The target is a DHH family phosphoesterase from Flavobacterium. The site we are looking at is a largely nonpolar patch formed by several helices and the loops beside them.

Here is the target sequence: MMTTNEIEALKELLASPKKIAIIPHRNPDGDAMGSCLGLYHFLLQKNHEVSVISPNEFPNFLAWLPDAEKVLIFEKETENCTEKLNQADIIFTLDFNALHRVGDFMQATLEKLDKTFVMIDHHQAPDNYSKFTFSDTGYGSTCEMVYHFIHQ

And here is the starting design, a 65-residue minibinder: GRMTIREAFKEALENGKLTREEGLEEAKFMPAYAALFGPESLELAKEYEEFLKNNSPEEFVDYIL

The structures and binding effects that follow all come from computation, and none has been measured.

At the outset, the binder's first two helices and their connecting loop gather around the target's W64, flanked by F61 and P66. The far end of binder helix 2 lies across target G34, G38, C143, V146 and Y147, while binder R2 forms a salt bridge with target D67. Each variant is built on the best design so far, which we call the reference. In every substitution, the position is the binder's.

We begin with K17→G + L18→A + L42→I, which shows much poorer predicted binding. In the reference, loop residues K17 and L18 lie against target W64, with L18 also reaching F61, and helix 3's L42 meets target Y147. The variant cannot be placed reliably on the target. Shrinking both loop side chains probably strips away some of the tryptophan's nonpolar cover.

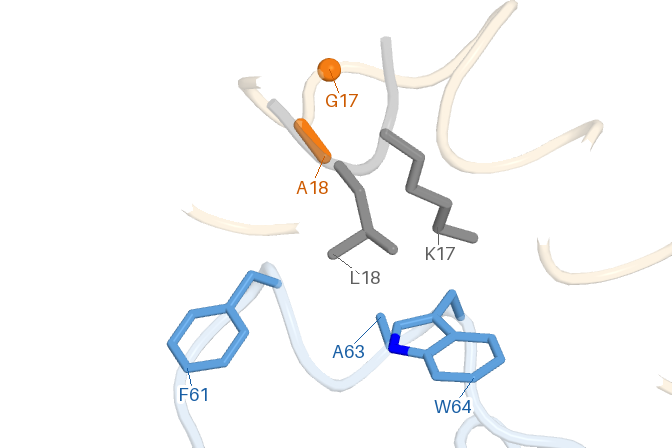
L18→A and K17→G on the earlier design's pose near target F61, A63 and W64, with old side chains gray, new ones orange and target residues blue. Here and below, any dashes link polar atoms that lie close in one sampled model; the description keeps to bonds found in a majority of the models.

The E22→I + A32→D variant looks, in the prediction, like a far worse binder than the reference. Both positions are in helix 2, where E22 rests on target F61 and A32 on target C143. No dependable pose emerges, but replacing a methyl group with a carboxylate at a contact could carry a cost for shedding water.

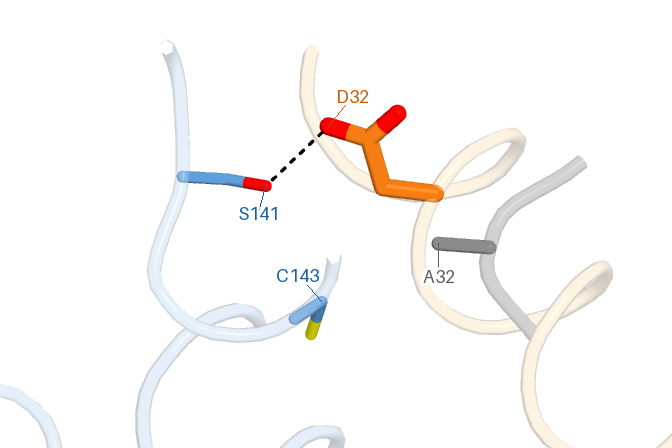
A32→D beside target S141 and C143.

The sequence containing A35→F + L36→I is predicted to bind much more tightly. At the end of helix 2, A35 touches only target Y147, whereas phenylalanine extends to E144 too. Isoleucine keeps the leucine's contacts with target G38, C143, V146 and Y147 and adds G34. Glycines leave room for a partner's side chains to approach a helix closely, so the pair plausibly fills this surface better. Both substitutions enter the reference.

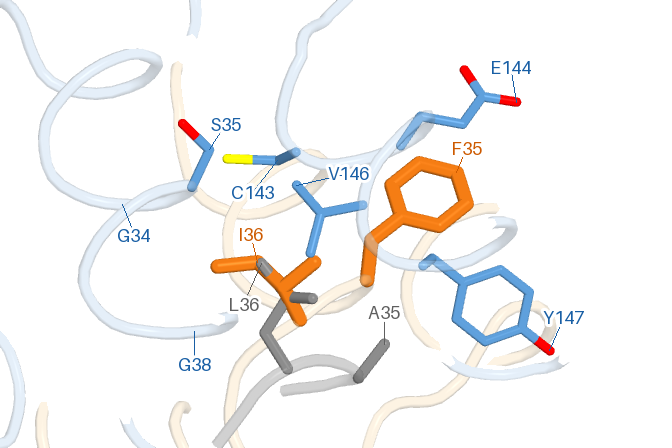
L36→I and A35→F among target G34, G38, C143, E144, V146 and Y147.

The E26→Q + F37→S variant shows better predicted binding. Glutamine in helix 2 preserves the glutamate's packing on target F61 and W64 and its hydrogen bond to W64, now without a charge beside those rings. Serine in the following loop gives up the phenylalanine's contacts with target G34, L37, L65 and P66. Meanwhile, binder R2 and A8 gain target P66 and F35 gains C143, although I36 loses Y147. Neutralizing the charge or resettling the interface could explain the gain, and we carry both substitutions forward.

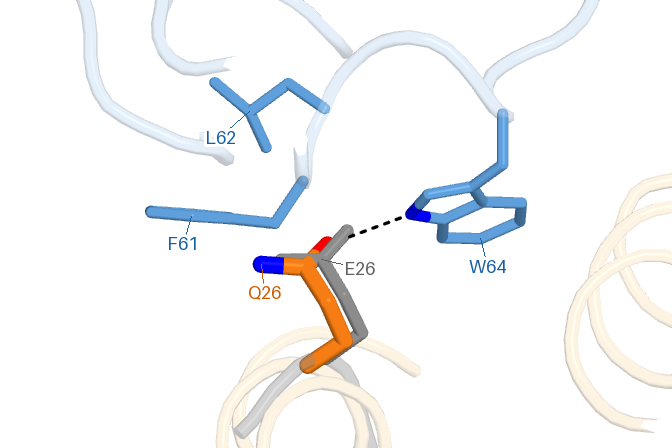
E26→Q beside target F61, L62 and W64.

With K17→I + F35→I, the model suggests a far worse binder than the reference. The lysine lies along target A63 and W64, but the shorter, branched isoleucine only grazes W64. I35 still meets target C143, E144 and Y147, though perhaps less fully than a flat ring does. Notice that a nonpolar side chain need not cover a surface better than a lysine's long stem.

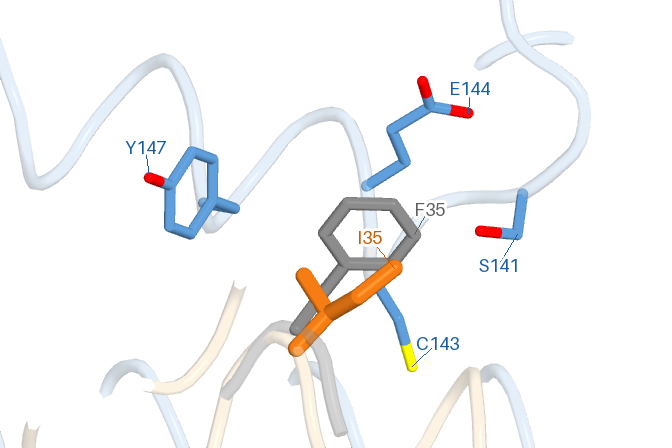
F35→I near target S141, C143, E144 and Y147.

The sequence containing T4→V + Y33→F is expected to bind much more loosely. Position 4, just before helix 1, only brushes target P66 either way. In helix 2, F33 lacks the tyrosine's hydroxyl but retains its contacts with target G30, G34, W64 and L65. The visible loss is elsewhere: binder R2 leaves target H41 and P66 and breaks its salt bridge with D67. That may contribute, though we cannot tell which substitution causes it.

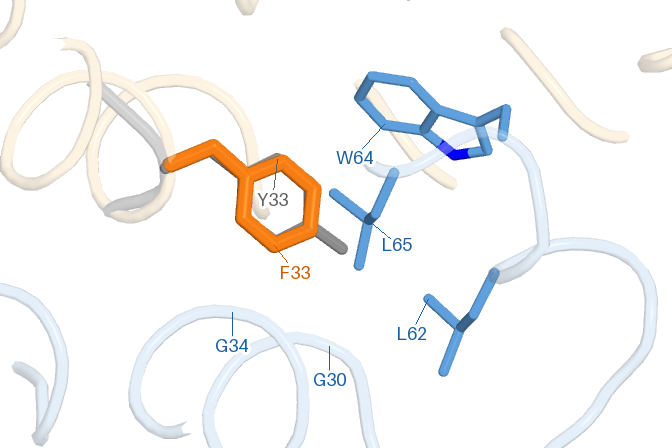
Y33→F among target G30, G34, W64 and L65.

The R2→N + Y33→A variant shows poorer predicted binding. Asparagine cannot reproduce the arginine's salt bridge with target D67 or its packing on H41 and P66, and alanine loses the tyrosine's hold on G30, G34, W64 and L65. Curiously, these losses cost less than the preceding, more conservative pair, and the contacts do not explain why.

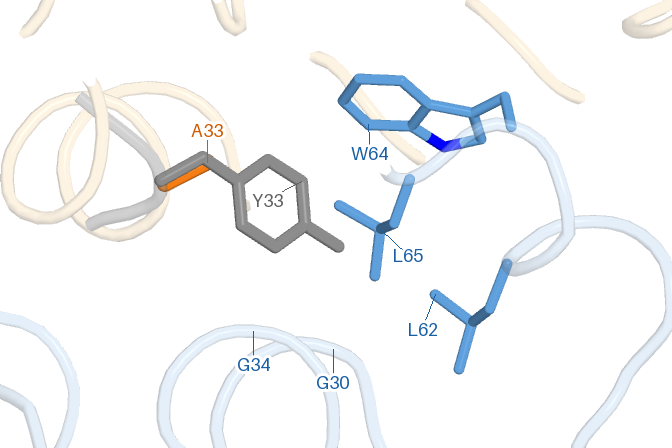
Y33→A near target G30, G34, W64 and L65.

The A12→E + M30→E variant is modelled as a far worse binder than the reference. A12 in helix 1 and M30 in helix 2 both press against target W64. With glutamates there, the binding arrangement becomes uncertain, probably because the enclosure around the tryptophan is a poor place for negative charges.

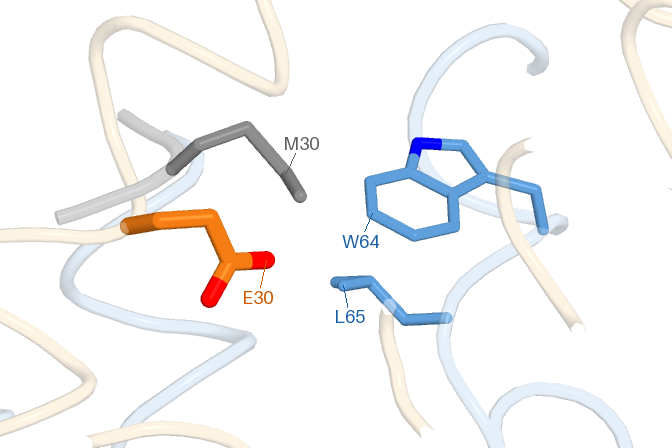
M30→E on the earlier design's pose beside target W64 and L65.

The sequence containing R2→H + A32→N + Y33→H is predicted to bind much more loosely, and has no convincing pose. Histidine is shorter than arginine and mostly neutral, so it is an unlikely replacement in the salt bridge with target D67. The other substitutions bring more polar groups to where A32 meets target C143 and Y33 meets W64 and L65.

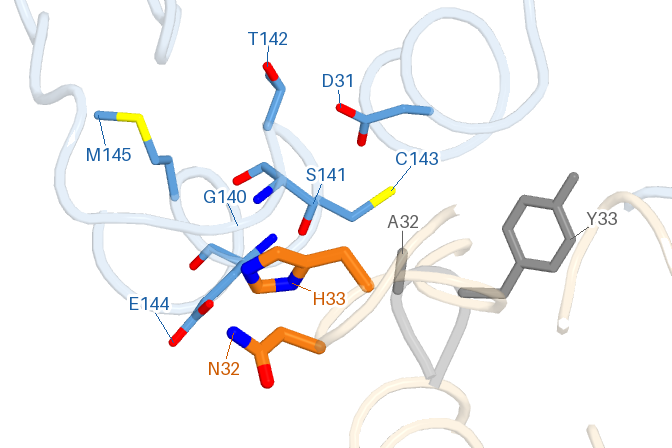
Y33→H and A32→N on the earlier design's pose near target D31, S141, C143 and E144.

For A8→F + F29→Q, the computation shows much poorer binding. A8 in helix 1 fits against target W64 and P66, and F29 in helix 2 rests on target G30. The variant finds no trustworthy placement. A phenyl ring may simply be too big for the alanine's space, although this pair alone cannot separate that from losing the ring at 29.

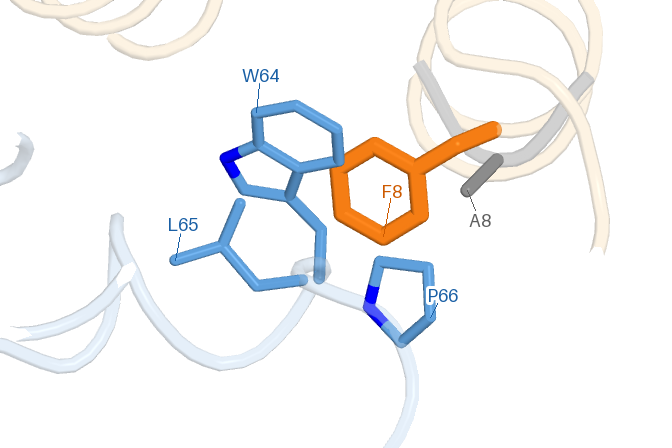
A8→F on the earlier design's pose beside target W64, L65 and P66.

The F29→M + S41→A variant also looks like a far worse binder in the prediction. Methionine keeps the contact with target G30, while alanine in helix 3 loses the serine's contact with target Y147, and binder Y33 slips off target G34. These modest changes do not readily account for so large a drop.

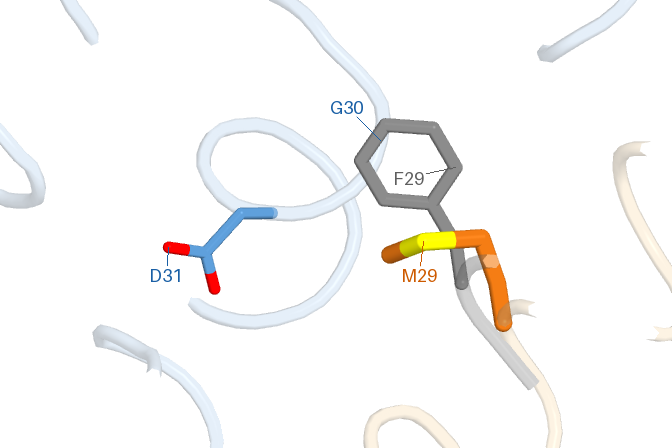
F29→M beside target G30 and D31.

The sequence containing L18→I + F29→L + Y33→D is expected to bind much more loosely, with its position on the target unresolved. The first two substitutions stay nonpolar but reshape side chains that meet target F61, W64 and G30. Aspartate is the most drastic, putting a short, charged group where the tyrosine ring spans target G30, G34, W64 and L65.

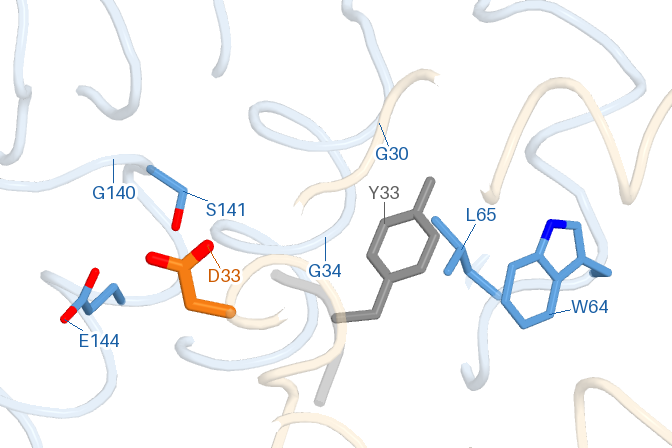
Y33→D on the earlier design's pose near target G30, G34, W64 and L65.

The K17→R + L18→N variant shows much poorer predicted binding, again without a reliable pose. Arginine keeps the charge and long stem of the lysine beside target A63 and W64. Asparagine, however, offers a polar amide where leucine packs on target F61 and W64, which makes it the likelier source of trouble.

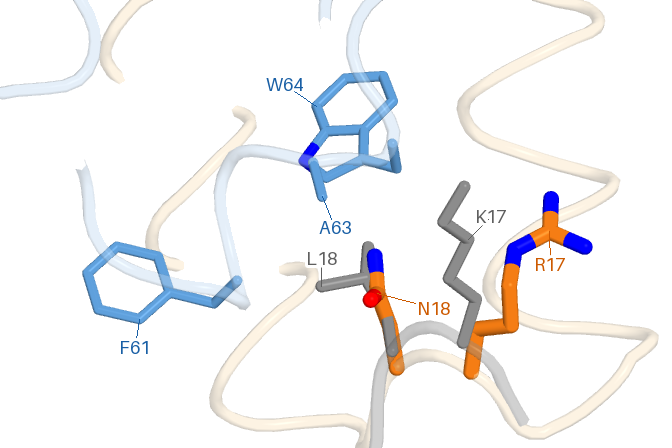
L18→N and K17→R on the earlier design's pose near target F61, A63 and W64.

With F9→H + Q26→N + A32→I, we get a worse predicted binder than the reference. H9 in helix 1 still touches target W64. N26 keeps the glutamine's interactions and adds a hydrogen bond to the backbone of target F61, while I32 reaches beyond C143 to D31 and S141. Yet binder Y33 loses target G34 and I36 loses V146. The new contacts may come at the expense of how helix 2 sits.

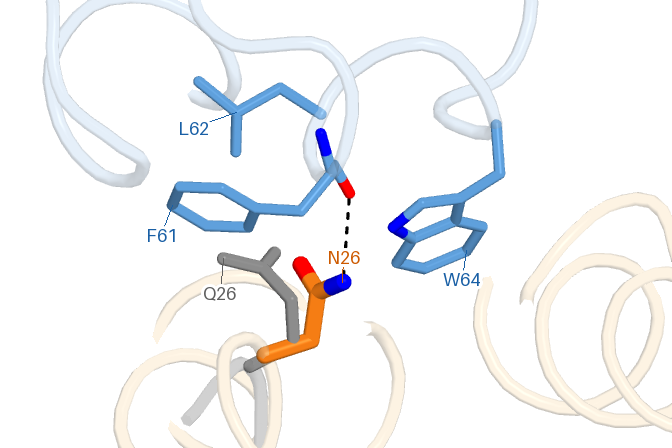
Q26→N beside target F61, L62 and W64.

The sequence containing I5→V + F29→Q + G38→P is predicted to bind more tightly. Valine in helix 1 keeps the isoleucine's contacts with target W64 and P66, while Q29 lets go of target G30. Proline, in the loop after helix 2, just skims target H41, where glycine has no lasting contact, and it may stiffen that loop. Binder R2 now also packs against target D67. All three substitutions join the reference. Since F29→Q is tolerated here, A8→F becomes the stronger suspect in their earlier pairing.

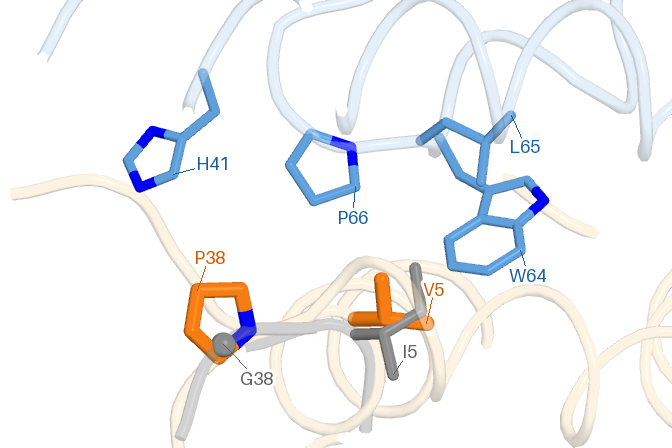
I5→V and G38→P near target H41, W64, L65 and P66.

The R2→Y + Y33→N variant shows much poorer predicted binding and cannot be positioned with confidence. In the current reference, R2 hydrogen-bonds to the backbone of target L37, lies against H41 and P66, and pairs with D67. Tyrosine offers bulk without that positive charge, while asparagine removes the ring that meets target G30, W64 and L65.

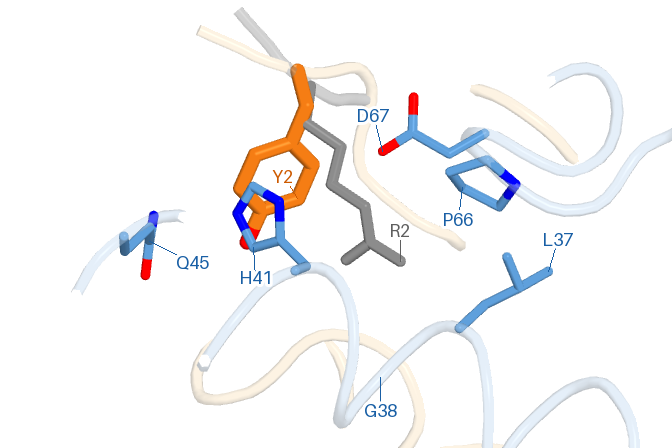
R2→Y near target L37, H41, P66 and D67.

The T4→A + A32→M + L42→R variant comes out of the model as a far worse binder. Position 4 remains marginal at target P66, and R42 meets target Y147 as leucine does. Methionine spreads from target C143 to G30, D31 and S141, but binder Q26 loses its packing on F61 and I36 loses V146. As with isoleucine, extra bulk at 32 may unseat the helix.

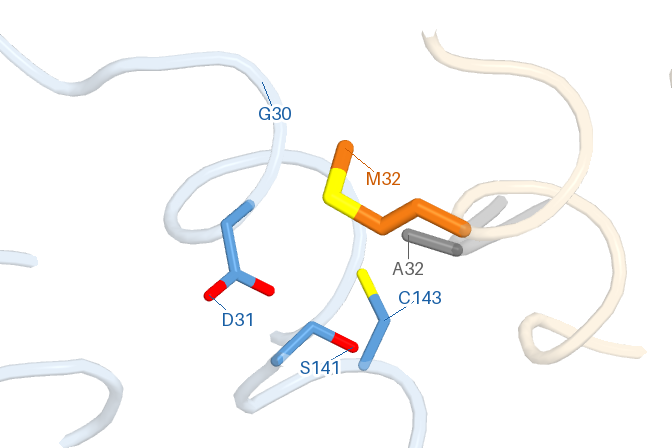
A32→M among target G30, D31, S141 and C143.

The sequence containing A8→F + L18→H + F35→I is expected to bind much more loosely, and no clear pose forms. It plausibly crowds target W64 and P66, puts a more polar side chain against F61, and removes the ring lying on C143, E144 and Y147. Any of these could contribute.

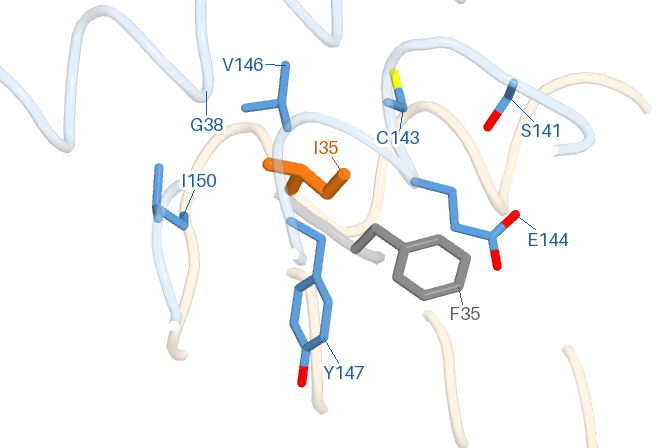
F35→I near target C143, E144, V146 and Y147.

The F9→Y + A32→D variant shows much poorer predicted binding. Tyrosine keeps the phenylalanine's contact with target W64. D32 still touches target C143 and gains a hydrogen bond to S141, but it sits close to the like charge of target D31. Binder I36 loses target C143 and V146, and K17 loses W64. Repulsion may outweigh the new bond, which would also fit the earlier aspartate variant.

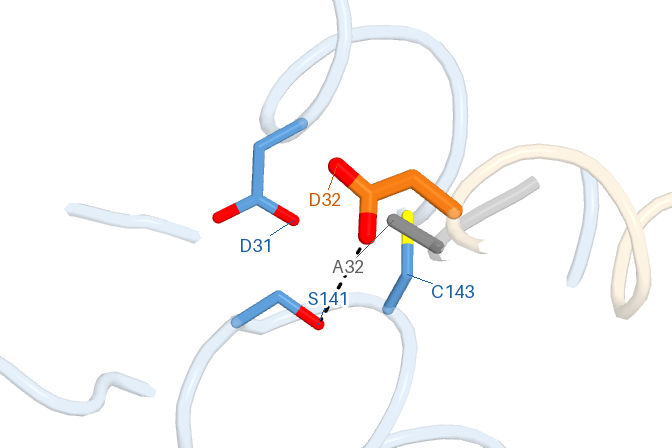
A32→D beside target D31, S141 and C143.

The best design overall therefore carries I5→V + E26→Q + F29→Q + A35→F + L36→I + F37→S + G38→P. It is predicted to bind far better than the starting design, with a confidently modelled interface.

Here is its sequence: GRMTVREAFKEALENGKLTREEGLEQAKQMPAYAFISPPESLELAKEYEEFLKNNSPEEFVDYIL

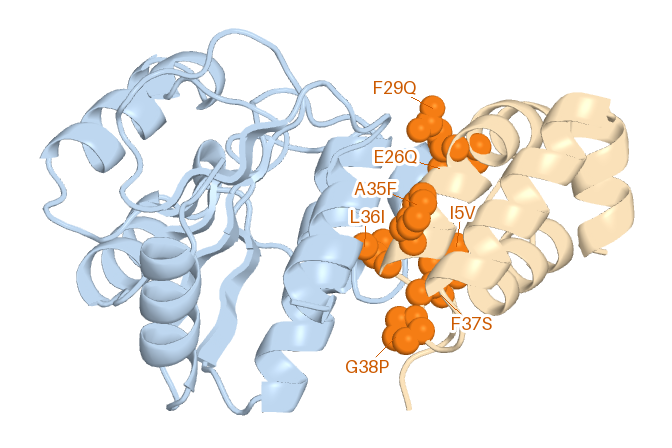
The whole final complex, with the target pale blue, the binder pale orange and side chains that differ from the start as orange spheres.

So what does this target want? Because substitutions always come in groups, the preferences at single positions are inferences. The predictions favor a close, mostly nonpolar enclosure for target W64 and its neighbors F61 and P66. The binder builds it from V5, small alanines at 8 and 12, F9, L18, M30 and the long stem of K17, with E22 resting on F61 and a neutral Q26 hydrogen-bonding to the tryptophan.

Along helix 2, the predictions favor a small alanine at 32 against target C143, tyrosine at 33 against G30, W64 and L65, an aromatic ring at 35 on Y147, and a branched isoleucine at 36 over G34, G38 and V146. Binder S41 and L42 also border target Y147. At the edge, a long, positive arginine at 2 suits target D67, while binder positions 29 and 37 can do without their rings.

The modelled results argue against bulk at binder positions 8 and 32, an acid facing target D31, and acidic or more polar replacements for the nonpolar residues around W64. Adding contacts is not enough, since the predictions favor side chains that fit while leaving their neighbors seated on the target.